# Editing a nanobody against a YbjN domain protein

A phenylalanine stands out at this site on the YbjN domain-containing protein from Arcanobacterium. Its ring belongs to a hydrophobic patch on the target's strands, bordered by acidic residues, and in the starting model it meets both CDR2 and CDR3 of the nanobody binder. Every structure and outcome here comes from prediction rather than measurement.

Target sequence: MVLFNDSESTGTLPPINRDRIKQALDKLGCTYQVDDDGDILGGWEHGFFFFGITGNKAEILMVRGTWYGTLENSKLPEANDLVMTWNRETIWPKVYTVIDPDDNLVRVSCEHSVDYEFGLTDEQLRQHILCMVTTGSSLFEKLSMTFPEGLPHE

Starting nanobody: EVQLVESGGGLVEAGGSLRLSCVASGLTRRILIMAWFRQVPGQEREFVSHIMVLESRTYYADSVKGRFTISRDNAKNAMYLQMNELKPDDTAVYYCAAAKEPRLGTVKPEEVDFWGQGTQVTVSS

Co-folded model of the target and the binder:
């Protein structure tokens, strides 16, 4: 039998939780902040990442990155071209533009989320975080080089 | 480089409400959080509330939770503090503050990059 429904397969892997996320970040040498609700934020050179748990059963590890820059709405076509190319050529993270309705500026975010309803190993957790931060940082660097006018220092 | 101007302070009776405004100008794209602090003479500046610019996250000091609401109008580069159910203990000079790095939770005064001049709020009983 080759099905994955063998119930004697040693039970469940450890569930995702915020302490495990913090331990993984510590082992990766990352600095981060934690608020009273347990939300975790880490800053990198070109953007910042939230490390969260979501889902109705607290089963989804969600890592979301936000580029520090913003663009005028007139740049949306160019931003969307970059985003579409990235999504076509890169397995993760998904990337999207957001237009803030209050100021009409374009923001760029990316996200890598996985349903770990049946738990995960420490190695899988580390890989999720490392892959997301590394590729998300590469995306943000590319955005910063492509759109230097959008950087907060200019 | 960044200028912050507060308004909306004044005298109000206990139980009343006030709305503070802060308008930012200059290189405002450098701002990633905006915050309110308050200060009673002879005491250090106390964190009241902050809002993240690139995310819809808000934070409040325990002493104001449920009574104060921070909000933003990005089109006007403005931040507001709606203060309800005011108590004499809320009497202070209220300062608008901004920082260039994102922060979760309480913001410390040394983490602030730009300060406004302050607006007086006085709550009488």
């Amino acid at each position: 039998m080759v099905l994955f429904n063998d119930s004697e397969s040693t039970g469940t892997l450890p569930p995702i939780n915020r302490d495990r996320i913090k331990q993984a970040l510590d082992k990766l040498g990352c600095t981060y902040q934690v608020d009273d609700d347990g939300d975790i934020l880490g800053g990198w050179e070109h953007g910042f990442f939230f490390f969260g748990i979501t889902g109705n059963k607290a089963e989804i590890l969600m890592v979301r990155g936000t580029w520090y820059g913003t663009l005028e709405n007139s740049k949306l076509p160019e931003a969307n071209d970059l985003v579409m190319t990235w999504n076509r050529e890169t397995i993760w993270p998904k990337v999207y533009t957001v237009i803030d309705p209050d100021d009409n500026l374009v923001r760029v975010s990316c996200e890598h989320s996985v349903d770990y309803e049946f738990g995960l190993t420490d190695e899988q957790l580390r890989q999720h975080i490392l892959c997301m931060v590394t590729t998300g940082s590469s995306l943000f660097e590319k955005l910063s080089m492509t759109f230097p006018e959008g950087l907060p220092h200019e | 480089e960044v200028q912050l101007v507060e308004s909306g302070g004044g005298l109000v009776e206990a139980g009343g409400s006030l709305r503070l405004s802060c308008v930012a100008s200059g290189l405002t794209r450098r701002i990633l959080i905006m915050a309110w602090f308050r200060q009673v003479p002879g005491q250090e500046r106390e964190f009241v509330s902050h809002i993240m610019v690139l995310e819809s996250r808000t934070y409040y000091a325990d002493s104001v939770k449920g009574r104060f609401t921070i909000s933003r109008d990005n089109a006007k580069n403005a931040m507001y503090l709606q203060m309800n159910e005011l108590k004499p203990d809320d009497t202070a000079v209220y300062y608008c503050a901004a920082a260039k790095e994102p922060r979760l939770g309480t913001v410390k005064p040394e983490e602030v990059d730009f300060w406004g001049q302050g607006t007086q709020v006085t709550v009488s009983s």

Numbering is sequential along each chain, with no antibody scheme. Each round edits the incumbent, the best design so far, and is compared with it.

## The loops around the target's Phe48

In round 1, p.Leu54Pro and p.Glu55Asp, placed in the incumbent, seem unfavorable to predicted binding. The binder's Leu54 ordinarily packs against the target's Phe48, Thr66, Tyr68 and Arg107, while its Glu55 lies on target Phe48 and Phe50 and hydrogen-bonds to Thr66. The variant has no reliable placement. Proline constrains the backbone and aspartate shortens the reach, so either might disturb CDR2.

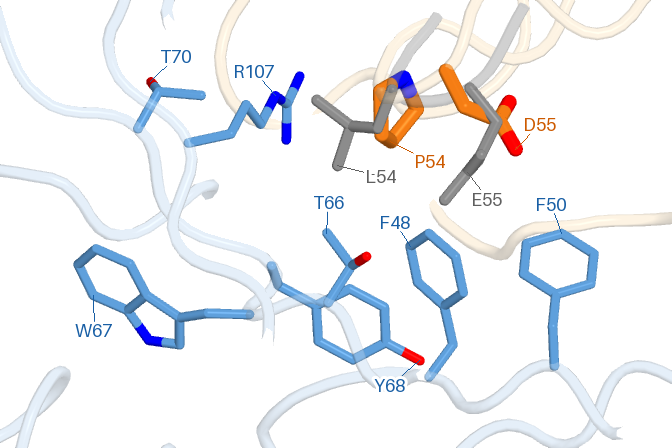
Edits p.Leu54Pro and p.Glu55Asp near target Phe48, Phe50 and Thr66, with old side chains gray, new ones orange and target residues blue. The close-ups each come from a single predicted structure, whose polar contacts are dashed; the discussion ignores those that don't recur across predictions.

Round 2 evaluates p.Leu32Arg with p.Leu104Ile, and the computed call is favorable. The binder's Arg32 rests on the target's Tyr68, as leucine did. Ile104 preserves a backbone hydrogen bond to target Gln33 and packing on Gln33, Val34, Asp35, Leu41 and Phe50, and also reaches Asp39 and Ile40. The binder's Arg29 trades a salt bridge with target Glu72 for contact with Gly150. Isoleucine may fit the strands better, though credit is shared. Both edits carry forward.

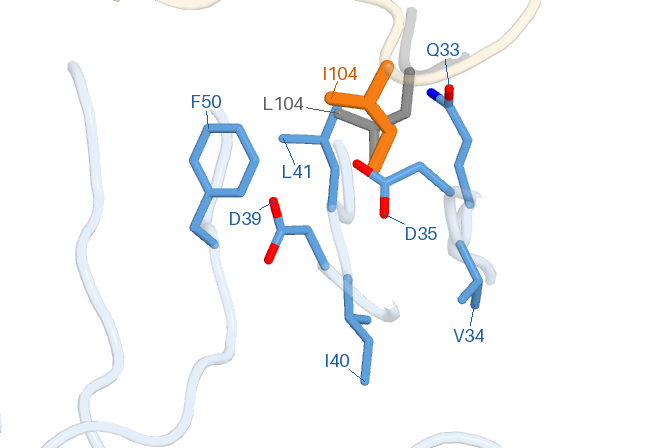
Edit p.Leu104Ile beside target Gln33, Val34, Asp35, Leu41 and Phe50.

As for p.Val53Glu with p.Pro102Tyr in round 3, the binder is predicted to hold far more loosely. Its Val53 normally makes a backbone hydrogen bond to the target's Arg107, and its Pro102 nestles against target Leu41, Phe48 and Tyr68. No convincing complex emerges, perhaps because tyrosine crowds that space.

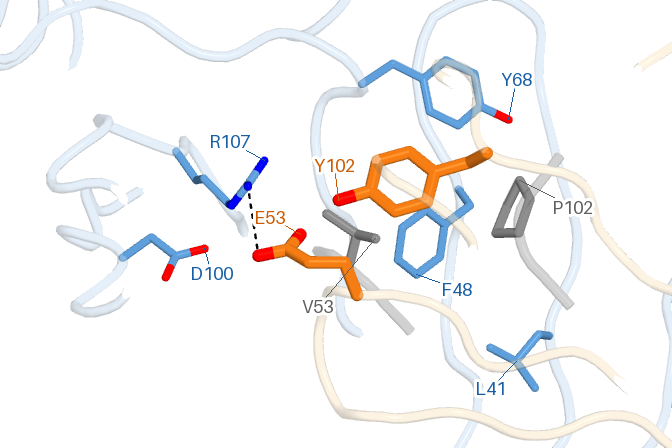
Edits p.Pro102Tyr and p.Val53Glu near target Leu41, Phe48, Tyr68 and Arg107.

In round 4, p.Leu27Asn and p.Leu54Phe appear unfavorable to modelled binding. Binder position 27 stops packing on the target's Glu154 and only grazes His153. Phe54 keeps target Thr66 and Arg107 and gains Thr70, but leaves Phe48 and Tyr68. The binder's Met52 also loses Phe48, and its Arg29 loses Gly150. The ring seems a poorer match for the aromatic patch than leucine.

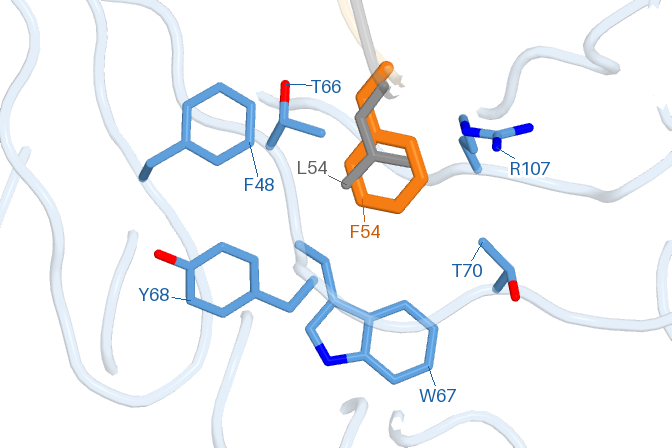
Edit p.Leu54Phe among target Phe48, Thr66, Tyr68, Thr70 and Arg107.

Round 5 tests p.Ile31Leu with p.Pro102Val, and the prediction is favorable. Neither residue at binder position 31 touches the target consistently. Val102 retains the backbone bond to target Gln33 and packing on Leu41 and Phe48, but drops Tyr68. The binder's Arg29 loses its bond to target Glu149 and its packing on Gly150. These contacts do not explain the gain. Both edits join the incumbent.

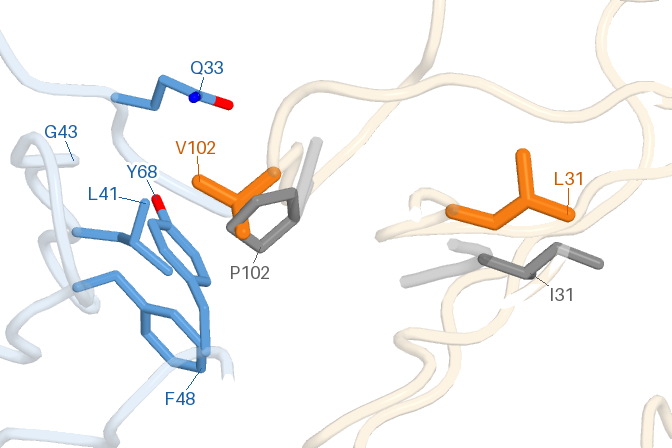
Edits p.Pro102Val and p.Ile31Leu, with target Gln33, Leu41, Phe48 and Tyr68.

With p.Leu54His and p.Val102Gln, round 6 gives a binder expected to grip far more loosely. Both outgoing side chains cover the target's Phe48, and the model cannot place the variant with confidence. Polar groups are plausibly costly to bury against this nonpolar ring.

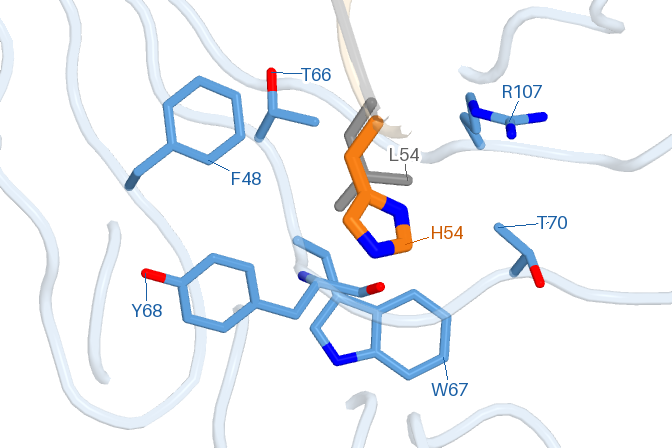
Edit p.Leu54His near target Phe48, Tyr68 and Arg107.

## The target's strands and their acidic edge

In round 7, p.Glu55Gln, p.Ile104Arg and p.Gly105Arg look strongly unfavorable to predicted binding. By now the binder's Glu55 has a salt bridge to target Arg64, which needs the charge that glutamine lacks. The binder's Gly105 merely brushes target Asp35. Arginines might seem suited to that acidic edge, but one replaces Ile104 against the target's hydrophobic Leu41 and Phe50. The variant's docking is uncertain.

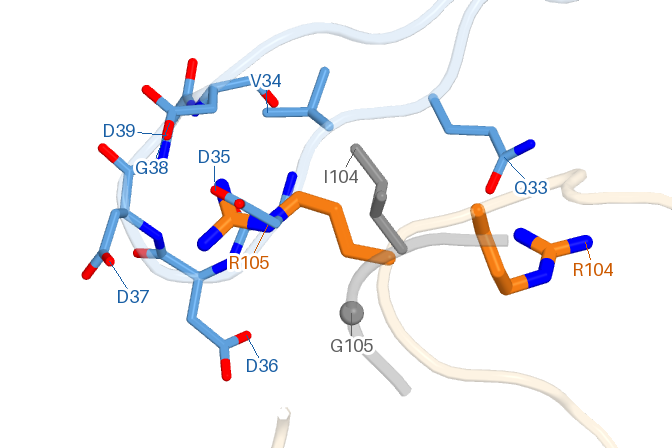
Edits p.Ile104Arg and p.Gly105Arg, laid onto the earlier design's pose near target Asp35, Asp36 and Asp39.

Round 8 assesses p.Arg30His, p.Ile104Gly and p.Gly105Asn, and the computed verdict is strongly unfavorable. The incumbent's Arg30 packs on the target's Pro152 and pairs with Glu154. Histidine is shorter and mostly neutral, while glycine removes the side chain at binder position 104 altogether. Either loss could explain why no dependable pose appears.

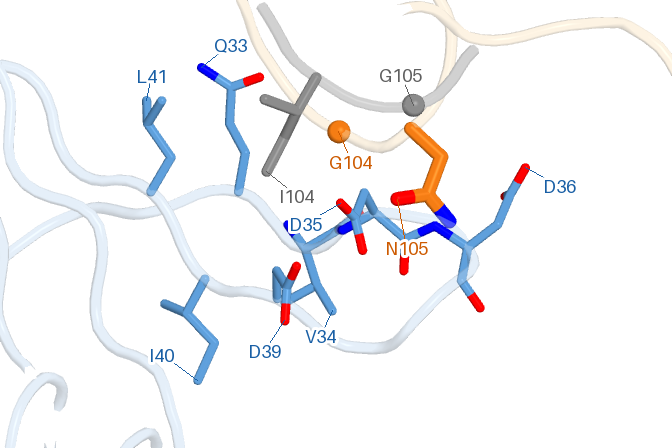
Edits p.Ile104Gly and p.Gly105Asn, overlaid on the earlier pose beside target Gln33, Asp35 and Leu41.

For p.Leu54Phe with p.Tyr59Asn in round 9, the forecast is much looser binding. The binder's Tyr59 both packs against and hydrogen-bonds to the target's Asp35, and asparagine probably cannot reach as far. Phenylalanine again replaces the leucine on target Phe48 and Tyr68. The complex is too uncertain to show which change matters more.

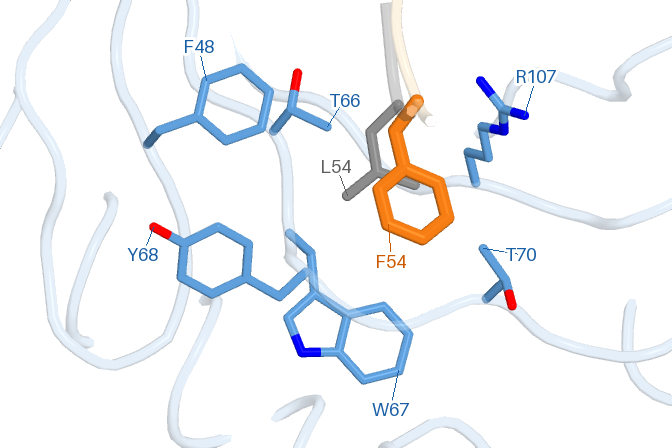
Edit p.Leu54Phe, set onto the earlier pose near target Phe48, Tyr68 and Arg107.

In round 10, p.Glu55Asp, p.Ser56Pro and p.Ala99Gly seem favorable to predicted binding. The binder's Asp55 gives up glutamate's links to target Arg64 and Thr66, and only skims Phe48, Phe50 and Arg107. Binder positions 56 and 99 have no lasting target contact before or after, and its Asn74 loses a hydrogen bond to target Asp103. Contacts cannot account for the gain, though loop shape might. All three edits are kept. Since Asp55 is tolerated here, Pro54 becomes the likelier culprit in round 1.

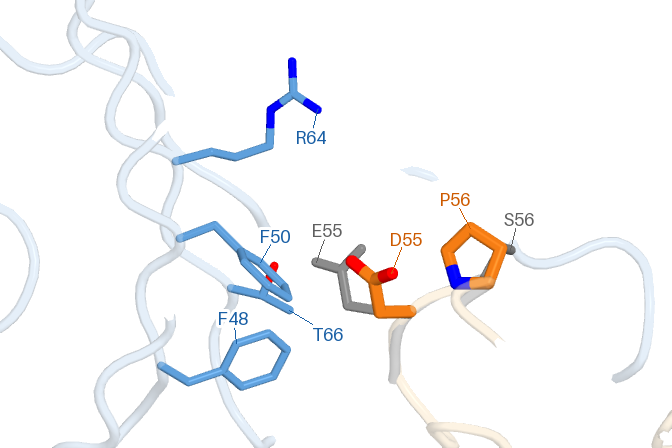
Edits p.Glu55Asp and p.Ser56Pro near target Phe48, Phe50, Arg64 and Thr66.

Round 11 examines p.Leu27Ile, p.Asp55Gly and p.Tyr59Asn, and the modelled result is strongly unfavorable. The incumbent's Leu27 and Asp55 touch the target only lightly, whereas its Tyr59 engages target Asp35. As in round 9, a variant without that tyrosine finds no trustworthy placement, although glycine could also loosen CDR2.

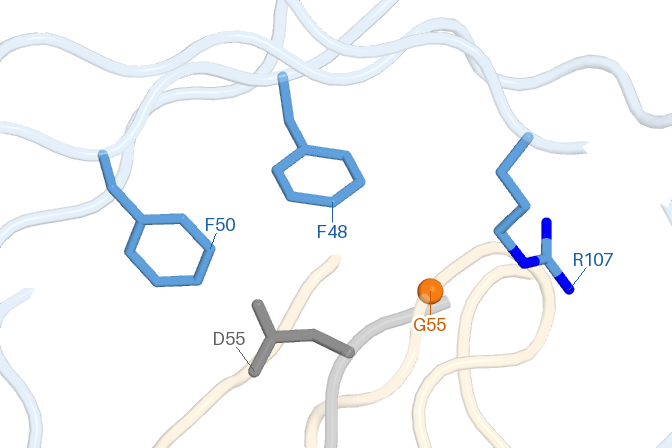
Edit p.Asp55Gly beside target Phe48, Phe50 and Arg107.

## CDR3 along the target's Gln33, and the neighboring loops

Given p.Arg103Tyr, p.Ile104Tyr and p.Gly105Asn in round 12, the binder is predicted to attach far more weakly. Its Arg103 and Gly105 only graze the target's Gln33 and Asp35, respectively, with Ile104 doing the packing between them. No clear binding mode results. Tyrosine may be too bulky for isoleucine's seat, and asparagine may restrict the loop.

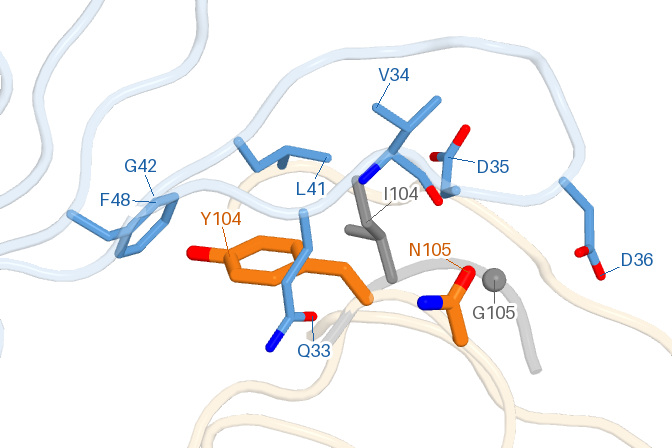
Edits p.Ile104Tyr and p.Gly105Asn near target Gln33, Asp35 and Leu41.

In round 13, p.Leu27Phe and p.Ile104Thr appear highly unfavorable to computed binding, leaving the pose in doubt. The binder's Leu27 hardly meets the target's His153, so suspicion falls mainly on position 104. Threonine is branched like isoleucine but smaller and polar, suggesting that branching alone does not satisfy target Leu41 and Phe50.

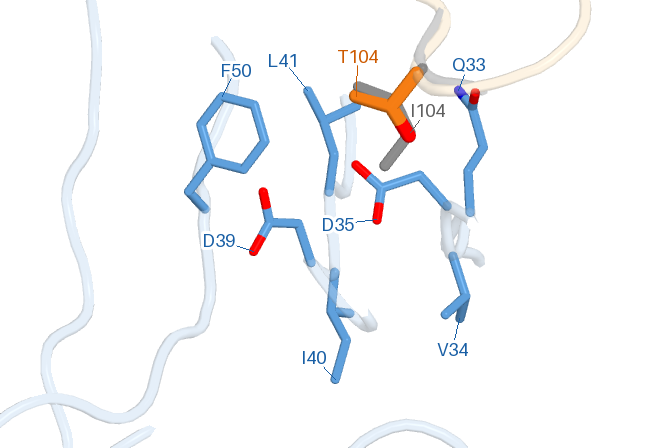
Edit p.Ile104Thr, superimposed on the earlier pose by target Val34, Leu41 and Phe50.

Round 14 evaluates p.Leu54Val, p.Arg57Lys and p.Ile104Lys, and the predicted call is strongly unfavorable. The incumbent's Arg57 forms a salt bridge with the target's Asp39 and lies on Phe50; lysine keeps the charge but lacks arginine's flat end. Valine shortens the side chain facing target Phe48, and Lys104 brings charge to a hydrophobic contact. Without a credible pose, these effects cannot be separated.

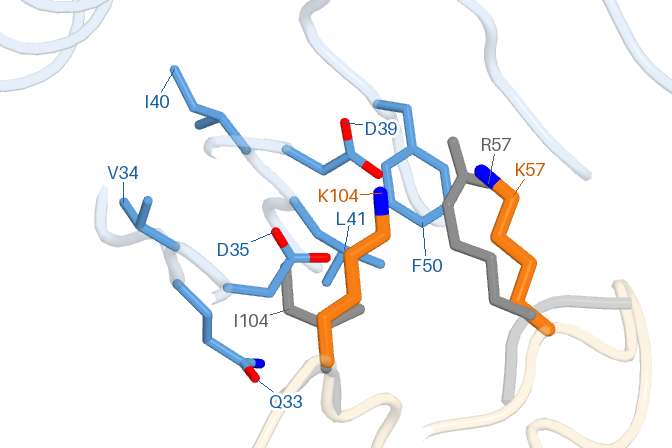
Edits p.Ile104Lys and p.Arg57Lys, laid onto the earlier pose near target Asp35, Asp39 and Phe50.

Regarding p.Val53Pro with p.Arg103Met in round 15, binding is expected to be far looser. The binder's Pro53 keeps the backbone bond to target Arg107, Met103 brushes Leu41 as well as Gln33, and Arg29 gains target Pro152. However, the binder's Met52 leaves target Phe48, its Leu54 loses a backbone bond to Arg107, and its Tyr59 no longer hydrogen-bonds to Asp35. These losses all lie in CDR2, suggesting that proline distorts the loop.

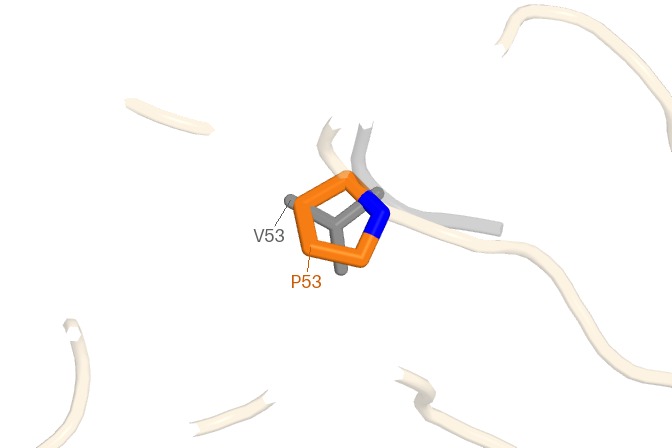
Edit p.Val53Pro, with no target residue near enough to be drawn.

## What the target asks of a binder

The best design comes from round 10 and carries p.Ile31Leu, p.Leu32Arg, p.Glu55Asp, p.Ser56Pro, p.Ala99Gly, p.Pro102Val and p.Leu104Ile. Its predicted binding is far better than the starting design's, with moderate confidence in the interface.

Final nanobody: EVQLVESGGGLVEAGGSLRLSCVASGLTRRLRIMAWFRQVPGQEREFVSHIMVLDPRTYYADSVKGRFTISRDNAKNAMYLQMNELKPDDTAVYYCAAGKEVRIGTVKPEEVDFWGQGTQVTVSS

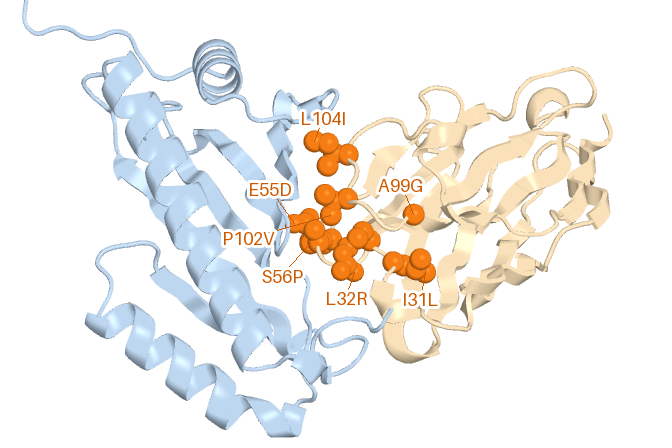
The whole final complex, with the target pale blue, the binder pale orange and side chains that differ from the start as orange spheres.

The predictions favor aliphatic side chains on the target's hydrophobic patch: the binder's Met52, Leu54, Val102 and Ile104 together cover target Leu41, Phe48, Phe50 and Tyr68. Backbone hydrogen bonds tie binder positions 102 and 104 to target Gln33, and 53 and 54 to Arg107. Around the rim, the models favor long polar side chains, with the binder's Tyr59 on target Asp35, Arg57 on Asp39, Arg30 on Glu154, and Arg29 bonding to Thr70 and Gly150.

They disfavor aromatic or polar replacements at binder positions 54, 102 and 104, smaller residues at 54 and 104, proline at 53 or 54, and asparagine at 59. Because every round combines edits, these preferences remain inferences about the individual positions.